# Reshaping a nanobody against arsenate reductase

The surface this nanobody covers on a Rhodobacterales arsenate reductase is mostly helical, with stretches of loop between. It mixes hydrophobic side chains, exposed backbone and acidic residues.

Target sequence: MLIYGLKNCDTCRKAMRSLPDAKLIDVRADGVPVDVMGQAFNTFGDALVNKRSTTWRALTESQRAEDTLELLSEHPALMKRPLIACNDKVFLGWNNEIEADIKALS

Starting nanobody: EVQLVESGGGLVQTGDSLRLSCAASGSLENVYTMAWFRQAPGKQRELVARVYWDGNLKYADFAKVRFTISRDTAKQTVYLQMSSLRPEDTAVYYCAVIKGLKKYWGQGTQVTVSS

In silico complex, binder last:
């Protein structure tokens, strides 16, 4: 089970505490494998972009209209975190429902 | 690390065709997109065409009819076939790759279209 996020992300730390067998992958350093990223884009689309972040609010309207992969390559911190790959499924974010769904798979 | 080398640019006349090539080398796993951009003097860089990991394509409005992007996965090369060229197409054409949430650029190749 892999958790894609950032080392200094509180939500990622909450997920790691609940999932002791999971490994954190820092997306700035190691990226996301294309098969995982492809599944995430097909499942979540532009919901992968954290539009509530201070980084998003600092963008111009022209920048916000860019391709999602362009935005994430320029501003990796915009990628919503964590992205969790478990078996053949992907989960985005962390809450009680996501926690229960992941634990039901293991 | 990805290196990108563009080729195929040059001086042509209105109505001519050109085929640009972008050879990619280095660590090429996890490439999300390959794309062509262009930048005319005094203008901002703009997308021309993009191919995604799943083969889907995107074109700028000005390119939809006259330009075709294609990818040879075996050669790790992306092409831009340009037809019915116009003086307005004069620009430096850049290849770009997005891999693992990082973006890589080539050096660019000049296309000049005379009337």
């Amino acid at each position: 089970m892999l958790i894609y996020g950032l080392k200094n992300c509180d939500t990622c730390r909450k997920a790691m505490r609940s999932l002791p067998d999971a490994k954190l992958i820092d997306v700035r350093a190691d990226g996301v494998p294309v098969d995982v990223m492809g599944q995430a884009f097909n499942t979540f689309g532009d919901a992968l972009v954290n539009k509530r972040s201070t980084t998003w609010r600092a963008l111009t309207e022209s920048q916000r209209a860019e391709d999602t992969l362009e935005l994430l390559s320029e501003h990796p911190a915009l990628m919503k975190r964590p992205l969790i790959a478990c078996n053949d499924k992907v989960f985005l974010g962390w809450n009680n429902e996501i926690e229960a769904d992941i634990k039901a798979l293991s | 690390e990805v290196q990108l080398v563009e080729s195929g640019g040059g001086l042509v006349q209105t109505g001519d065709s050109l085929r640009l090539s972008c050879a990619a080398s280095g660590s090429l796993e996890n490439v999300y997109t390959m794309a062509w951009f262009r930048q005319a003097p005094g203008k901002q860089r703009e997308l021309v065409a993009r191919v995604y990991w799943d083969g889907n394509l995107k074109y700028a409005d000005f390119a939809k009819v006259r330009f075709t992007i294609s990818r040879d996965t075996a050669k790790q090369t992306v092409y831009l076939q340009m037809s019915s060229l116009r003086p307005e197409d004069t620009a430096v054409y850049y290849c770009a790759v997005i891999k693992g949430l990082k973006k890589y650029w080539g050096q660019g190749t000049q296309v000049t279209v005379s009337s």

All structures and outcomes here are computational predictions, not experimental measurements. Residues are numbered sequentially along each chain, without an antibody numbering scheme. Every change is to the nanobody, and each design is compared with the parent sequence, the best so far.

## Design 1: N30Y/I98K

Problem: In CDR1, N30 rests on target P33 and hydrogen-bonds to the V34 backbone. In CDR3, I98 contacts target L69, E70 and S73. What do tyrosine and lysine do here?

Solution: The pair scores far below the parent sequence, with no reliable pose. Either bulk at 30 or charge at 98 could be responsible.

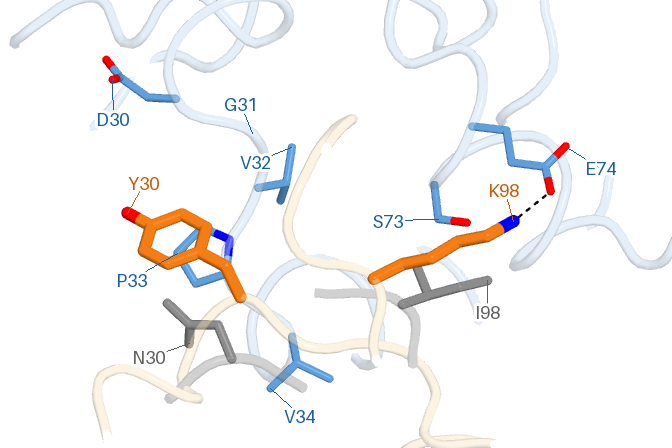
N30Y/I98K near target P33, V34 and S73, with old side chains gray, new ones orange and target residues blue. These views use one predicted model apiece and draw its polar contacts as dashes; the discussion ignores those that don't recur across predictions.

## Design 2: N30D/K58Y

Problem: N30 bonds to the target's V34 backbone, while K58 in CDR2 has no lasting contact. How do aspartate and tyrosine compare?

Solution: They are predicted to improve binding, and this becomes the parent sequence. D30 keeps the bond and adds packing on V34; Y58 stays off the target. Binder R50 and Y52 gain packing on target D67, while I98 and K103 lose some. Aspartate plausibly suits a backbone NH, but neither change is tested alone.

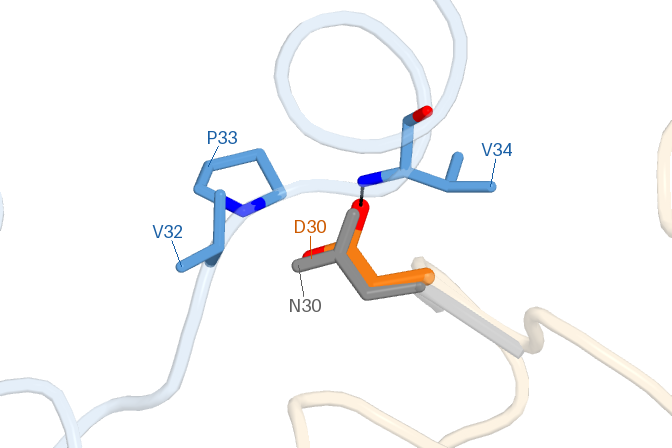
N30D beside target V32, P33 and V34.

## Design 3: K102R

Problem: K102 in CDR3 only grazes target R28, A29 and S73. Does arginine make a difference?

Solution: Predicted binding is essentially unchanged, so lysine stays. R102 merely brushes S73, probably too peripheral to matter.

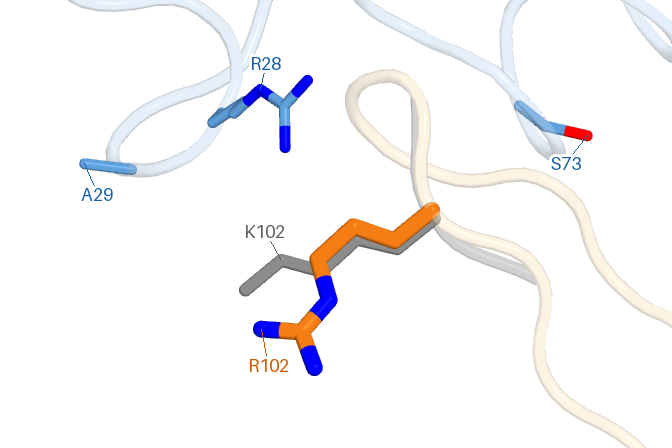
K102R with target R28, A29 and S73.

## Design 4: V31W/W53H

Problem: V31 in CDR1 skims target V34, and W53 in CDR2 covers target V34, G38, F41 and L69. What if 31 grows while 53 shrinks?

Solution: Binding is predicted to weaken sharply, and no convincing pose emerges. Histidine may cover too little hydrophobic surface, or W31 may crowd the interface.

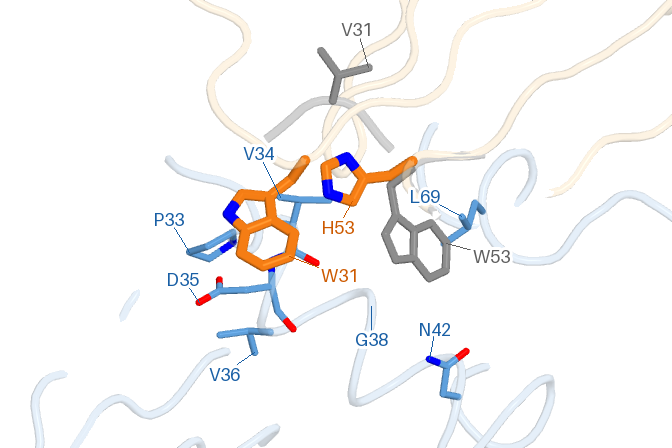
V31W/W53H laid onto the parent's pose, near target V34, G38 and L69.

## Design 5: Y52F/G100A

Problem: Y52 in CDR2 hydrogen-bonds to target D67 and lies against D67 and L69. G100 in CDR3 barely reaches target V27, G31 and V32. What follows from removing a hydroxyl and adding a methyl?

Solution: The design scores far below its parent and has no dependable pose. Phenylalanine cannot make the D67 bond, a possible cause, though alanine may contribute.

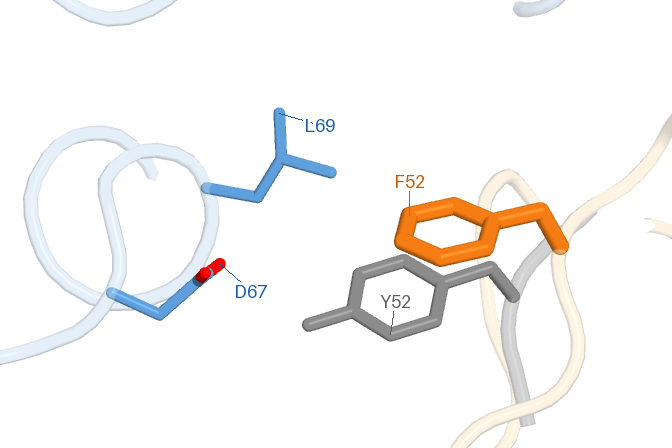
Y52F beside target D67 and L69.

## Design 6: Y32R/I98Y

Problem: Y32 in CDR1 bonds to the target's V32 backbone and nestles against V34, M37 and L69. I98 touches target E70 and S73. How do arginine and tyrosine fare?

Solution: Together they are predicted to impair binding severely, leaving the pose uncertain. Arginine would put charge among hydrophobic residues, and Y98 may be too bulky.

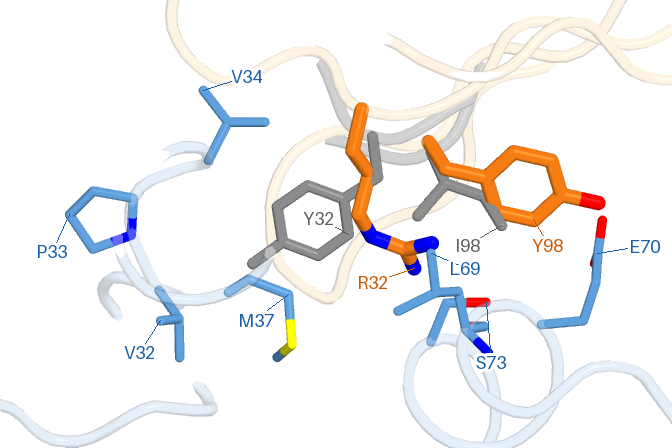
Y32R/I98Y laid onto the parent's pose, near target V34, M37, L69 and E70.

## Design 7: Y32S/W53A

Problem: Y32 and W53 share target V34 and L69. What happens with small side chains at both positions?

Solution: Predicted binding weakens greatly, with no trustworthy pose. Removing both rings probably strips away much of the hydrophobic contact.

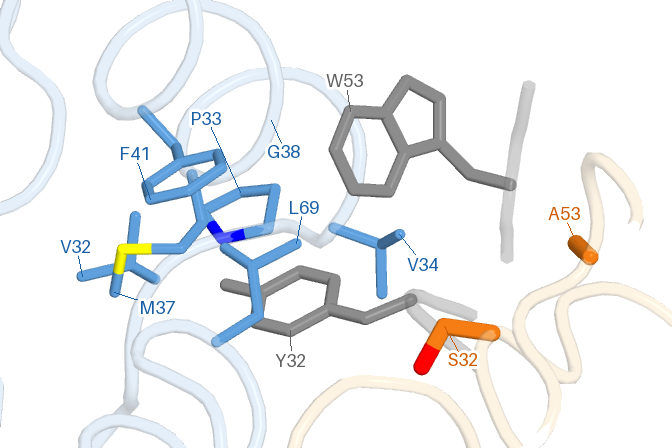
Y32S/W53A facing target V34, M37, F41 and L69.

## Design 8: Y32M/R50K

Problem: Y32 combines packing with a backbone hydrogen bond. R50 in CDR2 lies against target D67 and E70, forming salt bridges to both. What about methionine and lysine?

Solution: This design scores below the parent sequence. M32 keeps the hydrophobic contacts but lacks the bond to target V32, while K50 keeps both salt bridges without the packing. Either loss could explain the drop.

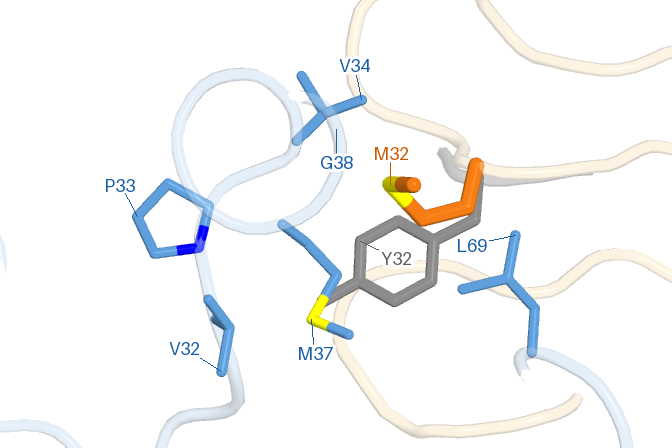
Y32M among target V32, V34, M37 and L69.

## Design 9: K103R

Problem: K103 in CDR3 forms a salt bridge with target E70. How does arginine compare?

Solution: It is predicted to weaken binding. R103 bridges to both E70 and E74, while binder Y52 loses its packing on target D67. The contacts don't clearly explain the result, but an extra salt bridge evidently guarantees nothing.

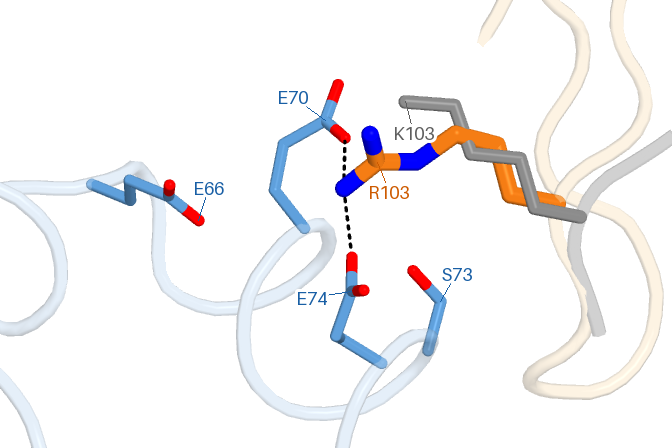
K103R near target E70 and E74.

## Design 10: W53L

Problem: W53 spans target V34, G38, F41 and L69. What does a smaller hydrophobic residue do?

Solution: Leucine scores far below tryptophan, and the model cannot place the nanobody confidently. This lone change suggests that the patch needs a broad ring as well as hydrophobicity.

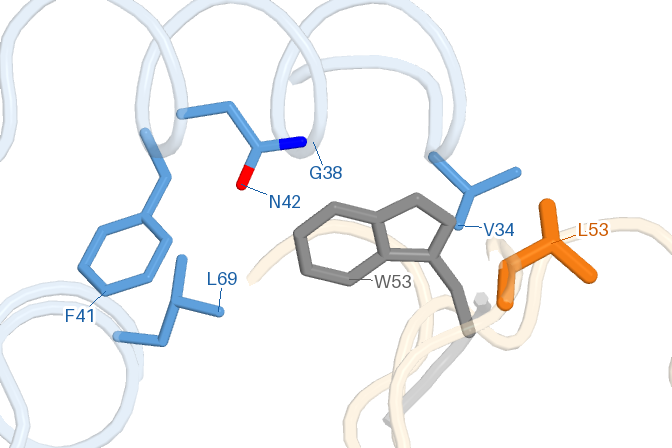
W53L facing target V34, G38, F41 and L69.

## Design 11: D30E/Y52H

Problem: Binder D30 bonds to the target's V34 backbone, and Y52 to target D67. How do two other polar residues behave?

Solution: They are predicted to impair binding heavily, and no pose is secure. Glutamate is longer and histidine shorter, so either might misplace a hydrogen bond.

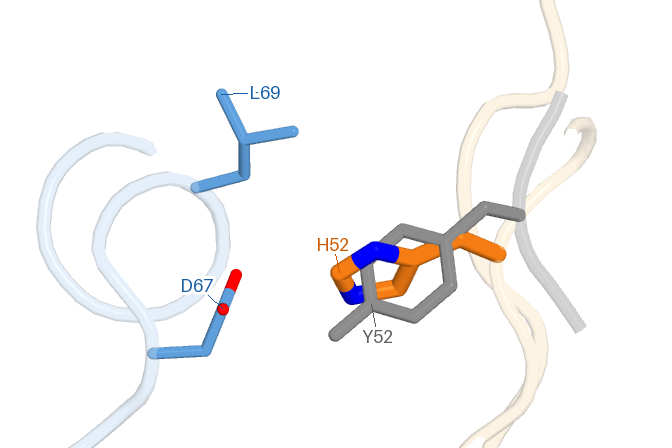
Y52H beside target D67 and L69.

## Design 12: Y52W

Problem: Y52 sits against target D67 and L69, bonding to D67. What does a larger aromatic do?

Solution: Predicted binding becomes much weaker, without a credible pose. Like phenylalanine and histidine, tryptophan lacks the hydroxyl, suggesting that this site depends on tyrosine's particular geometry.

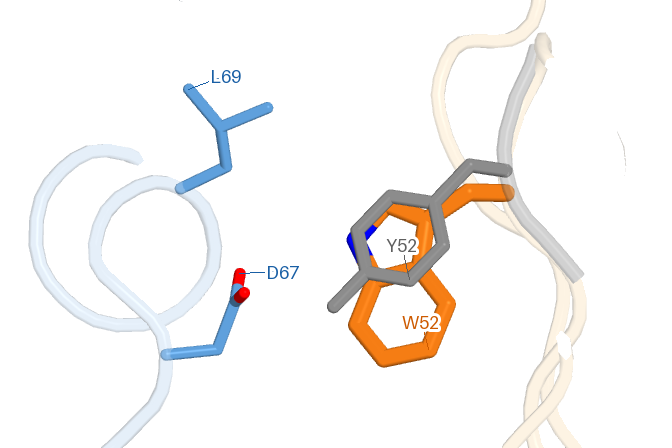
Y52W beside target D67 and L69.

## Design 13: G100P

Problem: Flexible G100 makes only glancing contact with target V27, G31 and V32. What does proline do to the loop?

Solution: It is predicted to strengthen binding greatly and joins the parent sequence. P100 packs against target V32. Binder Y32 and the K99 backbone now reach target S73, and W53 reaches N42, although R50, I98 and L101 each shed a packing contact. Proline probably holds CDR3 in a shape that suits this surface.

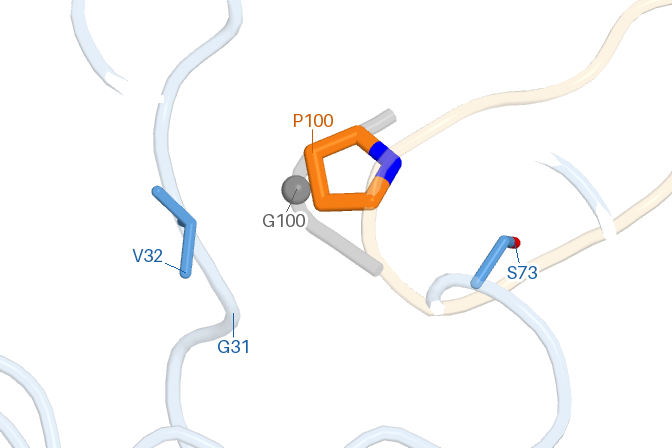
G100P with target G31, V32 and S73.

## Design 14: D30L/R50K

Problem: Binder D30 bonds to the target's V34 backbone, and R50 now packs and pairs with target D67. How do leucine and lysine fare?

Solution: The combination scores far below its parent, with the pose unresolved. Leucine's side chain cannot hydrogen-bond, and lysine may pack less well than arginine; their effects cannot be separated.

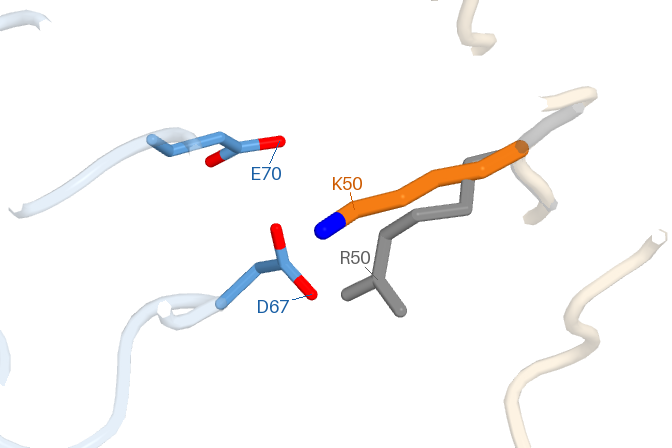
R50K laid onto the parent's pose, near target D67 and E70.

## Design 15: K102R

Problem: With P100 in place, the K102 backbone hydrogen-bonds to target S73. What does arginine do in this setting?

Solution: It scores about level with lysine, which stays. R102 makes the same bond, as expected for a backbone contact.

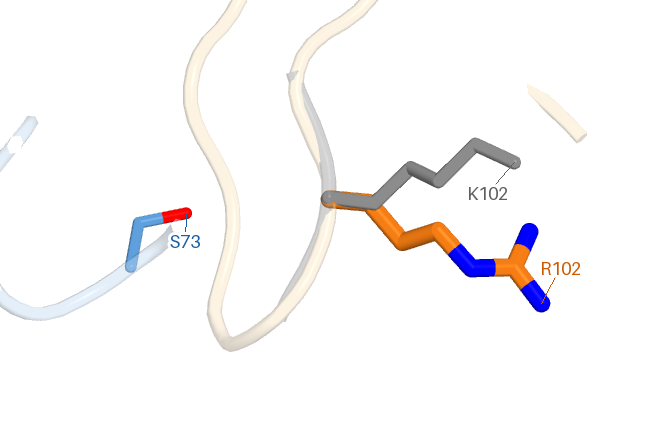
K102R beside target S73.

## Design 16: W53Q/K102T

Problem: W53 covers target V34, G38, F41, N42 and L69, and the K102 backbone meets target S73. What if both become polar and uncharged?

Solution: Binding is predicted to weaken drastically, and no reliable pose remains. Given W53L, losing the large ring is the likelier cause, though T102 is untested alone.

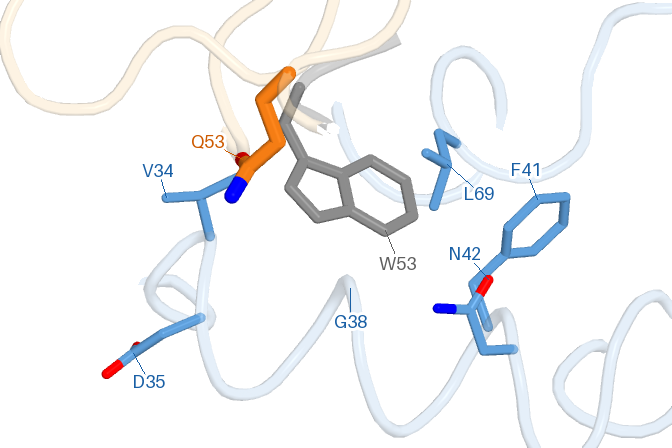
W53Q laid onto the parent's pose, near target V34, G38, F41 and N42.

## Design 17: R50L/D54L

Problem: R50 pairs with target D67, while its CDR2 neighbor D54 hardly touches target N42. What do two leucines do?

Solution: They score far below the parent sequence, with no well-defined pose. Leucine at 50 cannot form the salt bridge, a plausible cause, but L54 may share the blame.

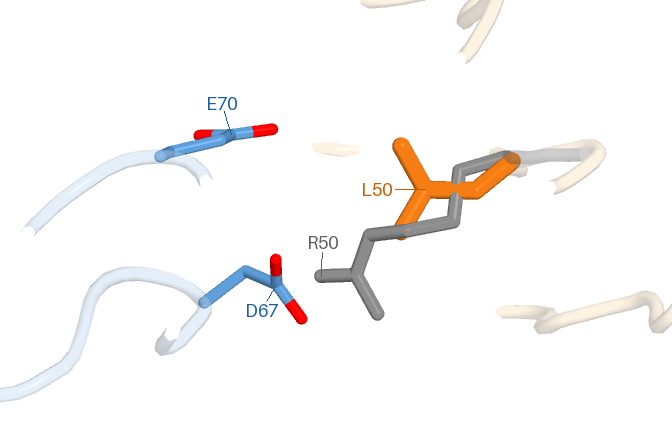
R50L laid onto the parent's pose, near target D67 and E70.

## Design 18: E29A/Y58K

Problem: Neither E29 in CDR1 nor Y58 in CDR2 has steady target contact. What happens with alanine at 29 and the original lysine at 58?

Solution: The pair is predicted to improve binding and is kept. Neither new residue holds a contact, but the binder's L101 backbone gains a bond to target S73, and K103 gains packing on E74. The added positive net charge may suit this acidic surface, though the contacts leave the cause open.

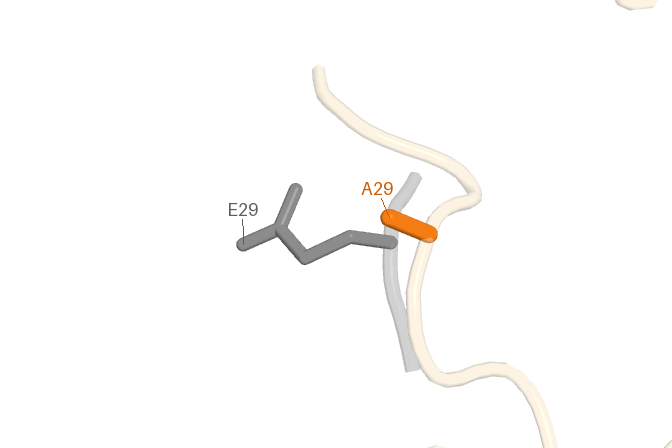
E29A, with no target residue close enough to draw.

## What this target wants

The best design carries E29A/N30D/G100P. It scores far above the starting nanobody and has a confidently predicted interface.

Final nanobody: EVQLVESGGGLVQTGDSLRLSCAASGSLADVYTMAWFRQAPGKQRELVARVYWDGNLKYADFAKVRFTISRDTAKQTVYLQMSSLRPEDTAVYYCAVIKPLKKYWGQGTQVTVSS

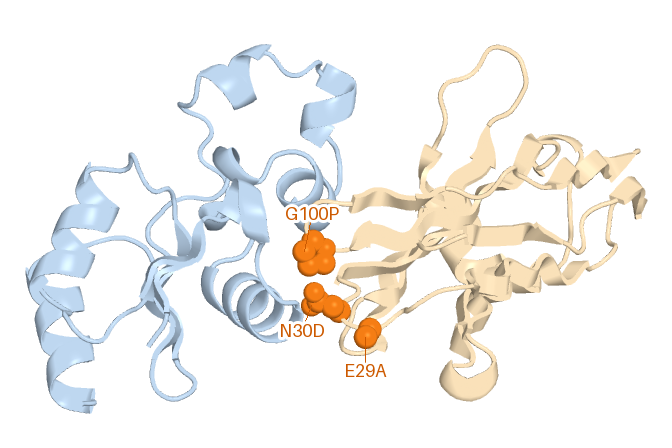
The final complex, with the target pale blue, the binder pale orange and side chains that differ from the start as orange spheres.

The predictions favor large aromatics over the target's hydrophobic patch: W53 across V34, G38, F41 and L69, and Y32 against V34, M37 and L69 with a bond to the V32 backbone. At binder position 30, they favor a short hydrogen-bonding residue facing the target's V34 backbone.

On the acidic side, the preferred arrangement is binder Y52 bonding to target D67, R50 pairing with D67 and E70, and K103 pairing with E70 and E74. In CDR3, proline at 100 is favored, with the backbone of 99, 101 and 102 bonding to target S73. Position 102 accepts lysine or arginine.

The predictions argue against shrinking W53, enlarging Y52 or putting arginine at 103. Replacing Y32, R50 or I98 also looks risky, although those changes only ever came paired with others.